# Mutating a minibinder against an Agrobacterium invasion associated locus B family protein

Target sequence: MSKISILSTGFVAALMLLPTGANTSGFDDYPISYGNWEGVCNKYSCVVRNNRNVAIQFDLDGDMWVQFPVSKKQLEEARMLKVTLPNGTKFEEFKRPGINQTLRLTIPKKQQKVFVKTKKFTIEGIGEFDVRNFDGLYEAGAFRLGINQ

Starting minibinder, 87 residues: AKLRVRVGDVEVEPYVLMDTMLEFDLNLAALPDGALPATATVLSDDGRTRRASVERVGRAAPDLDAPTAPDPEYVRVRVTGSSLRLR

The predicted pose of the binder on its target:
């Protein structure tokens, strides 16, 4: 009887202590984690990834980028991505290339509040992508970046 | 045809968003006076060219595989014009 060794639960980079020096100007990067999300932030942005290989960057200018895995066939399909959220919100964004069989899109500012709260998003013709718990990660990162004050 | 975009003295390989729009990242420090010109030239490898309007549309595309600090001088640029794919 071999128990599955779940190294995924050990993903918390929080084993690294946050820098504690007040007025320490030497920090550029610090780790951030929440639930199944982990990543790094600096003064300007956070880049985070979940255990489904969905990555998100958000920054103090209010830009939000999402990168998600696709099949090789799906890399060359439509020029515009049609996104649907569970609450019925729909929007389109330009497809942009990612790395290692991924695609990217930006989340328009108008939809970011709903997107942060969503558990998944669907891209027509491609599939569904799990982003549960991003709201908790985003709350911490956005506070540090000074957005949504 | 493969495309290049010349902005000032700098040439870059763009990403094609659509027939009328290309995007790329650019280091403003590489430009004269550190500023984007109002227009740029789209070039194909067969010698054809088009002029396009230049707009800064944000910070440079992030490195979503590894955290990076955005460089304020490294910006995302969109060029817009007619038939920029030079078909």
């Amino acid at each position: 009887m071999s128990k599955i060794s779940i190294l995924s639960t050990g993903f918390v980079a929080a084993l690294m202590l946050l820098p504690t020096g007040a007025n320490t100007s030497g920090f550029d990067d610090y780790p951030i984690s929440y639930g199944n999300w982990e990543g790094v932030c600096n003064k300007y942005s956070c880049v985070v990834r979940n255990n489904r290989n969905v990555a998100i960057q958000f920054d103090l200018d209010g830009d939000m980028w999402v990168q998600f895995p696709v099949s090789k066939k799906q890399l060359e399909e439509a020029r515009m991505l049609k996104v649907t959220l569970p609450n019925g919100t729909k929007f389109e964004e330009f497809k942009r290339p990612g790395i290692n069989q991924t695609l990217r899109l930006t989340i328009p500012k108008k939809q970011q509040k709903v997107f942060v709260k969503t558990k998944k998003f669907t891209i027509e013709g491609i599939g569904e992508f799990d982003v549960r718990n991003f709201d908790g990660l985003y709350e911490a990162g956005a506070f540090r970046l000074g957005i949504n004050q | 045809a493969k495309l290049r975009v010349r902005v000032g003295d700098v040439e870059v390989e763009p990403y094609v968003l659509m027939d009328t729009m290309l995007e790329f990242d650019l280091n403003l420090a590489a430009l004269p006076d550190g500023a984007l010109p109002a227009t740029a030239t789209v070039l194909s490898d067969d010698g054809r060219t088009r002029r396009a309007s230049v707009e800064r549309v944000g910070r440079a595309a992030p490195d979503l595989d590894a955290p990076t600090a955005p460089d304020p001088e490294y910006v995302r640029v969109r060029v817009t014009g007619s038939s920029l794919r030079l078909r």

The site is a face of target strands and their neighbouring loops. A long binder loop lies across target Val40, Arg49, Gln57, Trp65 and Arg104, while binder strands meet target Phe94, Arg96 and Pro97.

All structures and changes in binding here come from a computational model of the interface, not from measurement. Each step mutates the incumbent, the best design so far, and is compared with it.

## Step 1: Pro62→Ile and Leu64→Pro

In the binder's long loop, Pro62 rests on target Gln57 and Trp65, and its backbone hydrogen-bonds to Arg104. Leu64 touches target Gln57, Gln67 and Arg104, with a backbone hydrogen bond to Arg49.

The variant is a better predicted binder and becomes the incumbent. The pose shifts: Ile62 meets target Val47 and Gln57, and Pro64 meets Ala55. The backbones of binder Ala60 and Ile62 hydrogen-bond to target Gln57, binder Arg56 pairs with target Asp61, and binder Arg59 replaces Pro70 against target Tyr44. Moving the rigid proline may let the loop fit the strands more closely.

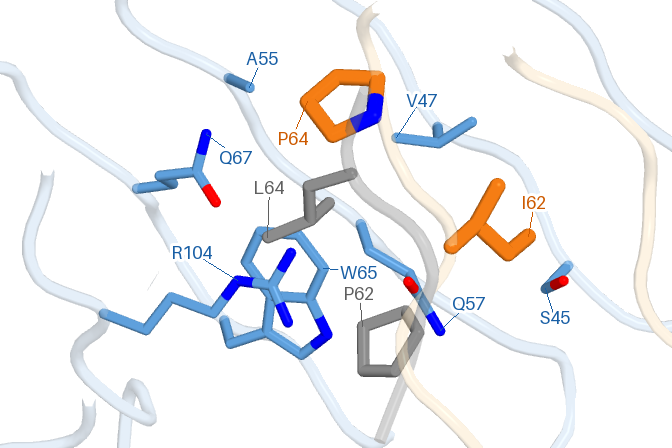
Pro62→Ile and Leu64→Pro near target Val47, Ala55 and Gln57, with old side chains gray, new ones orange and target residues blue. Here and below, any dashes link polar atoms that lie close in one sampled model; the text follows the consensus of the predictions, so the two can differ.

## Step 2: Glu23→Asp and Arg76→Gln

Both are binder strand positions. Glu23 forms a salt bridge with target Arg96, and Arg76 sits near the like charges of target Arg96 and Arg104.

This pair gives a poorer predicted binder and is dropped. Asp23 keeps the bridge and Gln76 only grazes the target, but the pose shifts and the backbone bonds to target Gln57 disappear. Their loss may outweigh both the reduced repulsion and a new bridge from binder Asp25 to target Arg104.

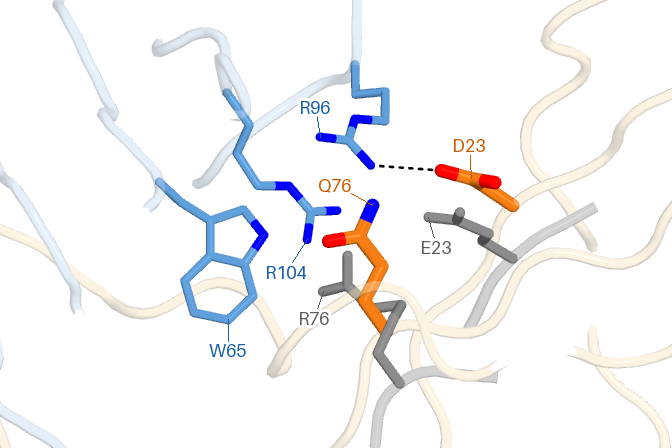
Glu23→Asp and Arg76→Gln with target Trp65, Arg96 and Arg104.

## Step 3: Met18→Phe and Arg56→Gly

On the binder's strands, Met18 lies against target Phe94 and Arg56 pairs with target Asp61.

The result is a far poorer predicted binder, with no dependable placement on the target. Glycine removes the charge and may loosen its strand, while a rigid ring may not fit where methionine bends.

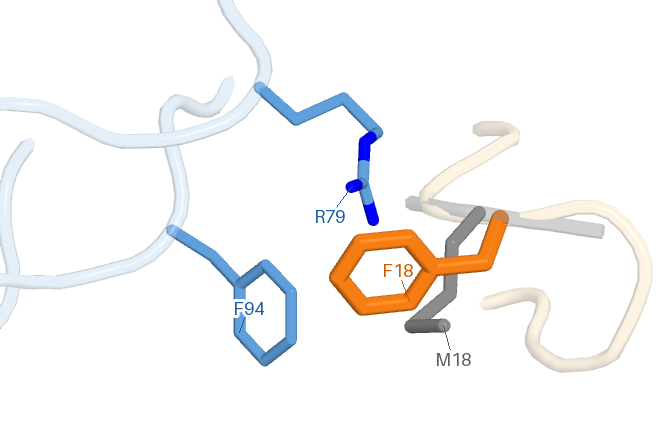
Met18→Phe, overlaid on the incumbent's pose, beside target Arg79 and Phe94.

## Step 4: Arg56→Glu and Ala69→Ser

Binder Arg56 bridges to target Asp61, and Ala69, in the loop, touches target Asn42.

A far poorer predicted binder emerges, its pose uncertain. Glutamate would turn attraction to target Asp61 into repulsion, a plausible cause, though serine may contribute.

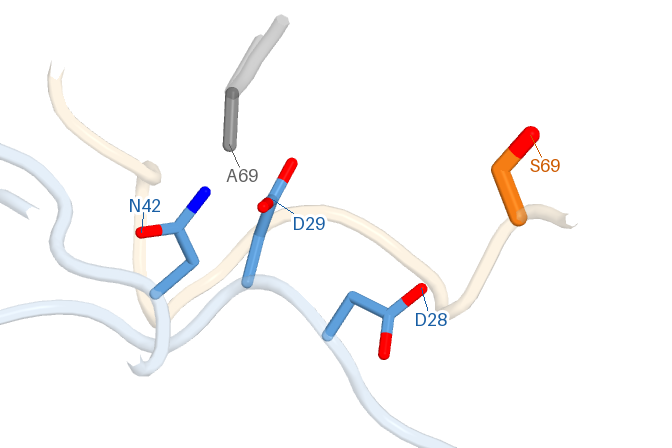
Ala69→Ser, overlaid on the incumbent's pose, near target Asp29 and Asn42.

## Step 5: Tyr15→Trp and Ala69→Leu

Binder Tyr15, on a strand, covers target Arg96 and Pro97. Ala69 reaches only target Asn42.

Together these make a better predicted binder, the new incumbent. Trp15 lies against target Pro97. Leu69 spreads over target Asp29, Val40, Cys41 and Asn42, and its backbone hydrogen-bonds to Asp29, while binder Pro67 leaves Val40. Leucine probably buries surface that alanine leaves open, although tryptophan's share cannot be separated.

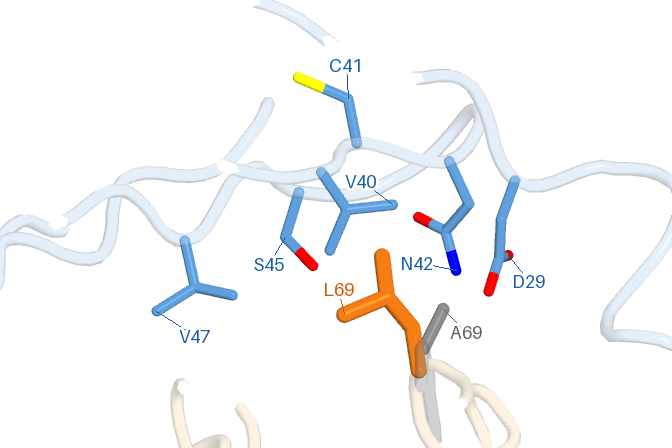
Ala69→Leu among target Asp29, Val40, Cys41 and Asn42.

## Step 6: Ala60→Gln and Asp63→Gly

In the binder loop, Ala60 makes a backbone hydrogen bond to target Gln57, and Asp63 touches target Ile99.

The model cannot settle on a pose, and the variant is a far poorer predicted binder. Glutamine may crowd the close backbone approach, or glycine may leave the loop too flexible.

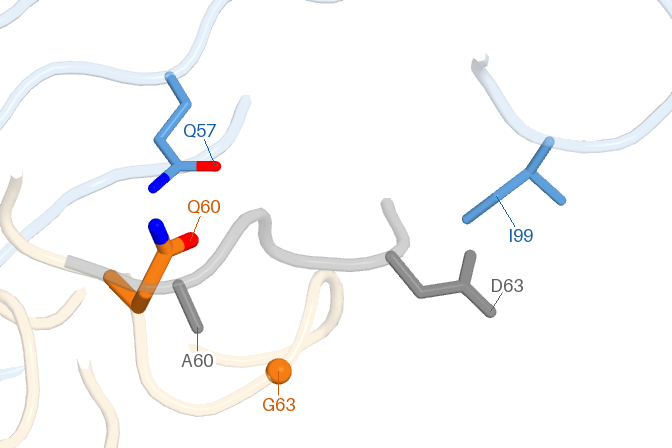
Ala60→Gln and Asp63→Gly, overlaid on the incumbent's pose, with target Gln57 and Ile99.

## Step 7: Thr68→Lys and Pro72→Trp

Further along the binder loop, Thr68 brushes target Asp29 and Pro72 contacts target Tyr44.

This variant takes over as incumbent, being a better predicted binder. Lys68 only skims target Ser25 and Asp29, while Trp72 lies against Tyr44. Binder Ala61 now touches target Arg104, the Pro70 backbone hydrogen-bonds to target Asn42, and binder Asp71 to target Tyr44. A broad aromatic partner for the tyrosine may help, as may positive charge near the aspartate.

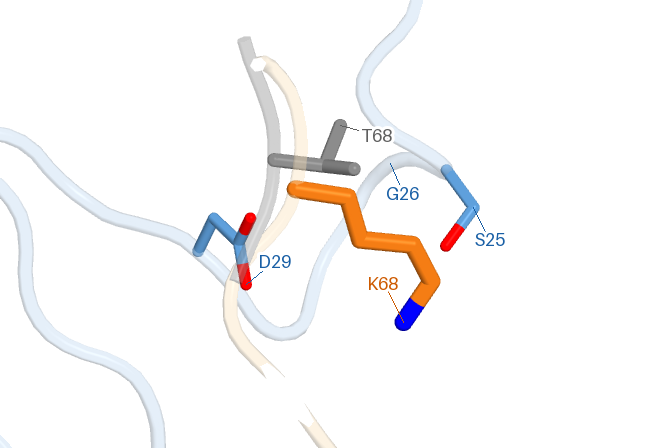
Thr68→Lys near target Ser25, Gly26 and Asp29.

## Step 8: Trp15→Arg and Ala61→Asp

Binder Trp15 now covers both Arg96 and Pro97 of the target, and Ala61 touches target Arg104.

The pair yields a much poorer predicted binder that lacks a reliable pose. Arg15 would swap a flat ring for a like charge beside target Arg96. Aspartate at binder position 61 could in principle pair with target Arg104, but may lack room.

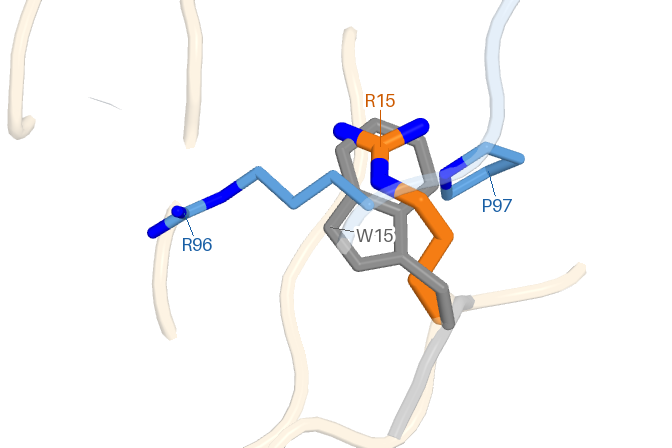
Trp15→Arg, overlaid on the incumbent's pose, beside target Arg96 and Pro97.

## Step 9: Arg59→Ala and Leu69→Asn

Binder Arg59, on a strand, runs along target Tyr44 and Asp59 and bridges to Asp61. Leu69 occupies the patch around target Val40 and Cys41.

Here the design is a far poorer predicted binder, and its placement is unresolved. Alanine gives up a salt bridge, and asparagine brings a polar amide to a partly nonpolar patch. Either could be responsible.

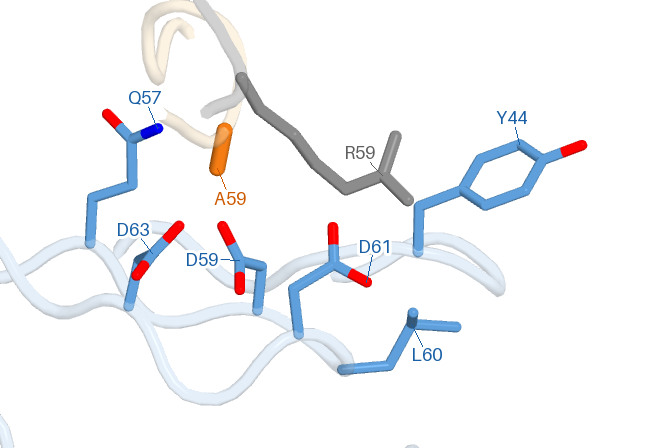
Arg59→Ala, overlaid on the incumbent's pose, with target Tyr44, Asp59 and Asp61.

## Step 10: Ala61→Arg and Asp63→Gln

The binder's Ala61 sits against target Arg104, and its Asp63 against target Ile99.

What results is a far poorer predicted binder without a trustworthy pose. Arginine would put bulk and like charge beside target Arg104. With aspartate also faring badly in step 8, binder position 61 may need to stay small, though neither mutation is tested alone.

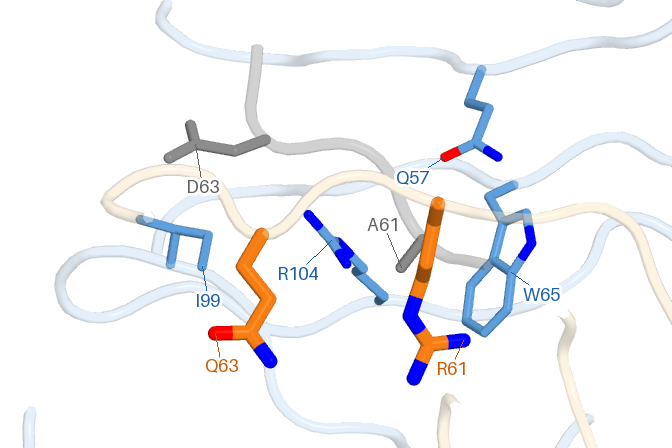
Ala61→Arg and Asp63→Gln, overlaid on the incumbent's pose, near target Ile99 and Arg104.

## Step 11: Val57→Ala and Ile62→Pro

Binder Val57, on a strand, hardly reaches target Asp63. Ile62 contacts target Val47 and Gln57, with backbone hydrogen bonds to Gln57 and Arg104.

No convincing complex forms for this far poorer predicted binder. Proline has no backbone NH to donate, and although the starting design accommodates it here, it may be too restrictive alongside Pro64. Losing valine could also weaken the binder's strand.

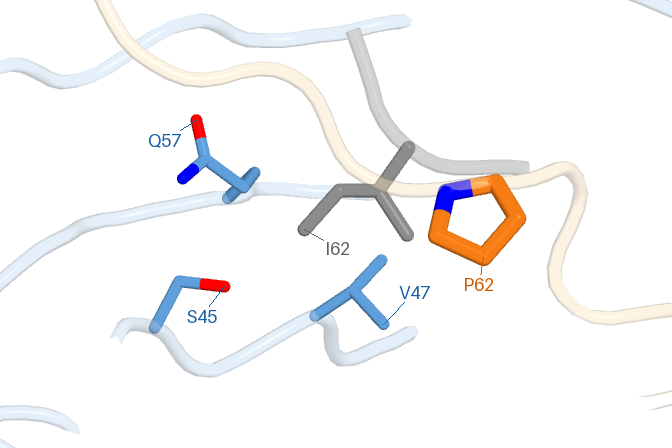
Ile62→Pro with target Ser45, Val47 and Gln57.

## Step 12: Glu23→Phe and Ala60→Lys

Binder Glu23 pairs with target Arg96, and the Ala60 backbone bonds to target Gln57.

The mutations produce a much poorer predicted binder, with its position in doubt. Phenylalanine cannot make the salt bridge, and lysine, like glutamine in step 6, may be too long for position 60.

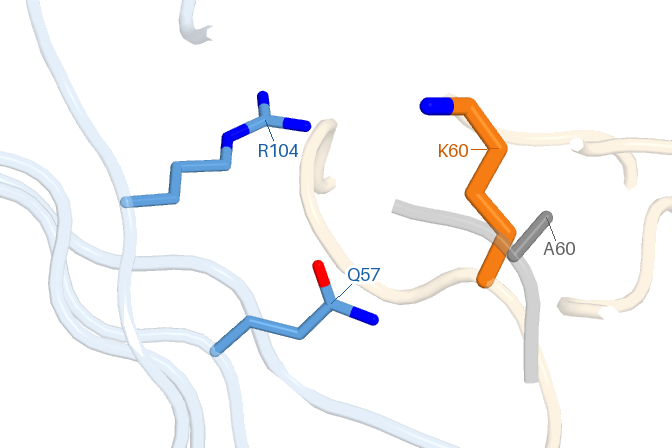
Ala60→Lys, overlaid on the incumbent's pose, near target Gln57 and Arg104.

## Step 13: Leu69→Met and Arg85→Gln

Binder Leu69 touches target Asp29, Val40, Cys41 and Asn42. Arg85, in a loop near the binder's C-terminus, lies close to the like charge of target Arg79.

A better predicted binder results and is carried forward. Met69 keeps leucine's contacts and extends to target Ser45, Cys46 and Val47, while Gln85 has little contact with Arg79. The flexible, unbranched methionine seems to fill the patch more fully, and removing a repulsion may also help.

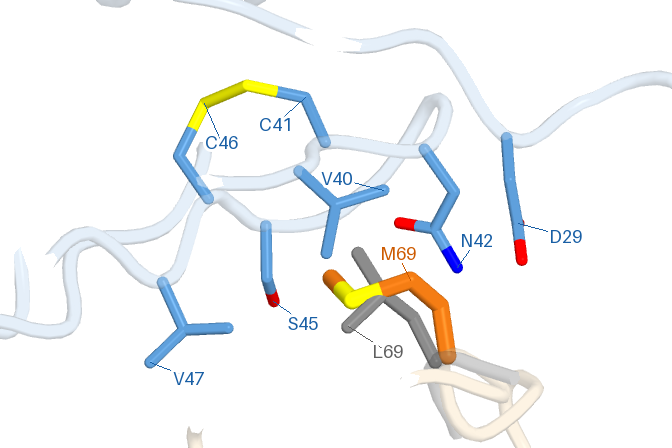
Leu69→Met among target Asp29, Val40, Cys41, Asn42, Ser45, Cys46 and Val47.

## Step 14: Leu17→Tyr and Asp65→Glu

Binder Leu17, on a strand, rests on target Phe94 and Arg96. Asp65, in the loop, bridges to target Arg49.

This is a far poorer predicted binder, for which no firm pose is found. Glutamate preserves the charge, so suspicion falls more on tyrosine, whose ring may not fit beside target Phe94.

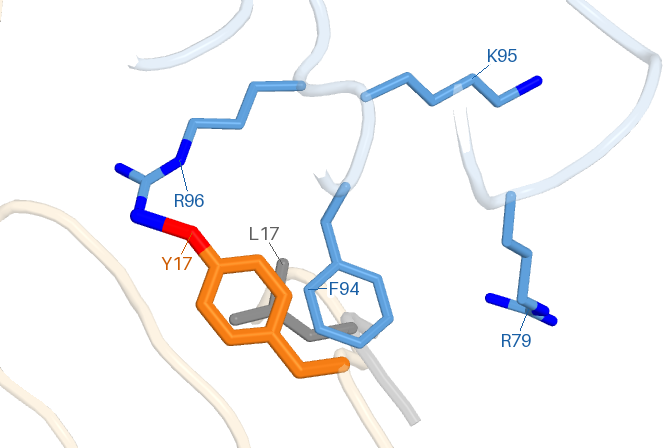
Leu17→Tyr beside target Phe94, Lys95 and Arg96.

## Step 15: Leu17→Asp and Ala61→Arg

Binder Leu17 contacts target Phe94 and Arg96, and Ala61 contacts target Arg104.

The combination makes a far poorer predicted binder and leaves the pose undetermined. Aspartate would set a charge against the nonpolar Phe94 ring. Arg61 also features in step 10's decline, so it could account for this one.

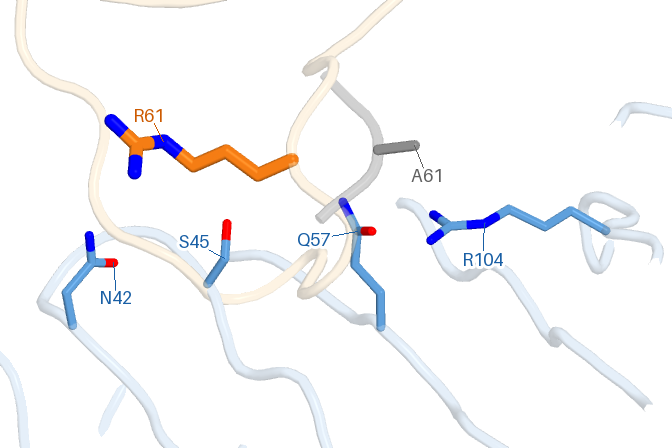
Ala61→Arg, overlaid on the incumbent's pose, near target Gln57 and Arg104.

## Step 16: Val16→His and Asp71→Val

Binder Val16, on a strand, grazes target Arg79, and Asp71, in the loop, now only brushes target Tyr44.

The incumbent stays, as the variant is a poorer predicted binder. His16 remains marginal and Val71 makes no lasting contact. Backbone bonds from binder Ile62 to target Arg104 and from Pro70 to target Asn42 vanish, while binder Asp25 and Arg59 gain salt bridges. The mutated residues' own contacts explain little; Asp71 may help shape the loop.

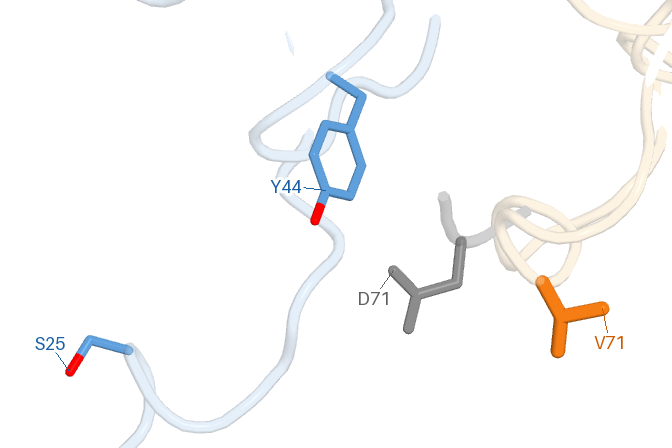
Asp71→Val near target Ser25 and Tyr44.

## Step 17: Arg59→Lys and Asp65→Glu

Binder Arg59 touches target Tyr44 and Asp59 and pairs with Asp61. Binder Asp65 pairs with target Arg49.

Although both charges are conserved, the design is a poorer predicted binder and is set aside. Both bridges survive, and Glu65 adds a hydrogen bond to target Asn100, but Lys59 loses Tyr44. Arginine's flat guanidinium may suit that ring better. Since Glu65 permits a pose here, Tyr17 looks the likelier problem in step 14.

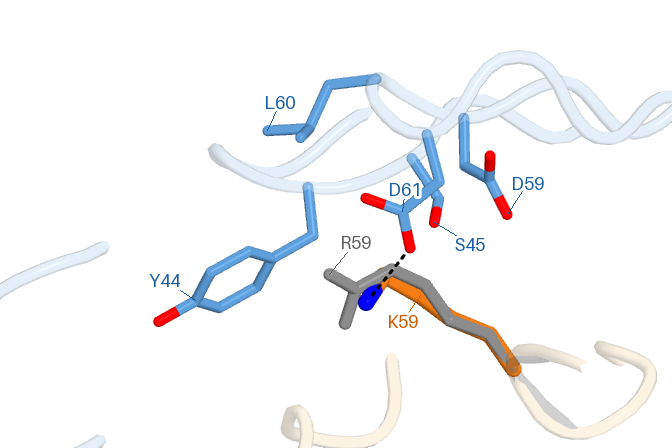
Arg59→Lys with target Tyr44, Asp59 and Asp61.

## Step 18: Met18→Phe and Glu23→Ser

Binder Met18 leans on target Phe94, and Glu23 bridges to target Arg96.

The variant proves a far poorer predicted binder, with no credible pose. Serine removes the bridge, and Phe18 may be too rigid, as suspected in step 3. Neither is isolated.

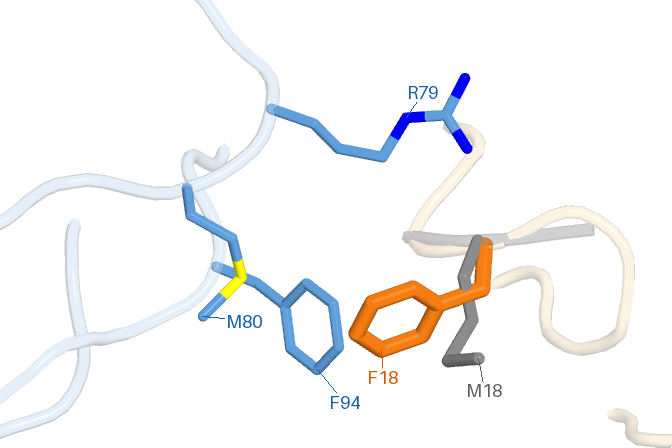
Met18→Phe, overlaid on the incumbent's pose, near target Arg79, Met80 and Phe94.

## The final design

The best design is the incumbent from step 13: AKLRVRVGDVEVEPWVLMDTMLEFDLNLAALPDGALPATATVLSDDGRTRRASVERVGRAAIDPDAPKMPDWEYVRVRVTGSSLQLR

It carries Tyr15→Trp, Pro62→Ile, Leu64→Pro, Thr68→Lys, Ala69→Met, Pro72→Trp and Arg85→Gln. It is a far better predicted binder than the start, with a confidently modelled interface.

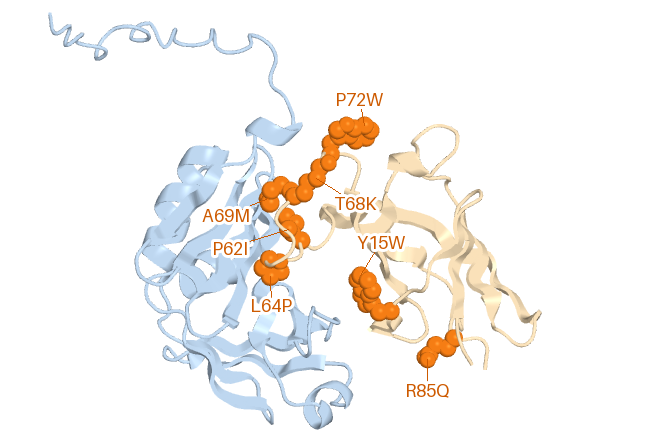
The final complex, with the target pale blue, the binder pale orange and side chains that differ from the start as orange spheres.

## What this target wants

Because mutations come in pairs, preferences at single positions are inferences. The predictions favor a loop lying close along the target's strands, with small residues at binder positions 60 and 61, Ile62 on target Val47, and Pro64 on target Ala55. Backbone hydrogen bonds to target Asp29, Asn42, Gln57 and Arg104 appear to hold it there.

They also favor a long nonpolar side chain at binder position 69, filling the patch from target Val40 to Val47. Tryptophans at binder positions 15 and 72 suit target Pro97 and Tyr44, and aliphatic Leu17 and Met18 suit target Phe94. The charge pairs to keep are binder Glu23 with target Arg96, binder Asp65 with target Arg49, and binder Arg59 with target Asp61. Binder Arg56 also seems worth retaining.

On the binder, the predictions argue against larger residues at 60 or 61, prolines at both 62 and 64, small polar residues at 69, aromatic rings at 17 or 18, and loss of the acid at 23. An added salt bridge does not appear to compensate for disturbing the loop's backbone bonds.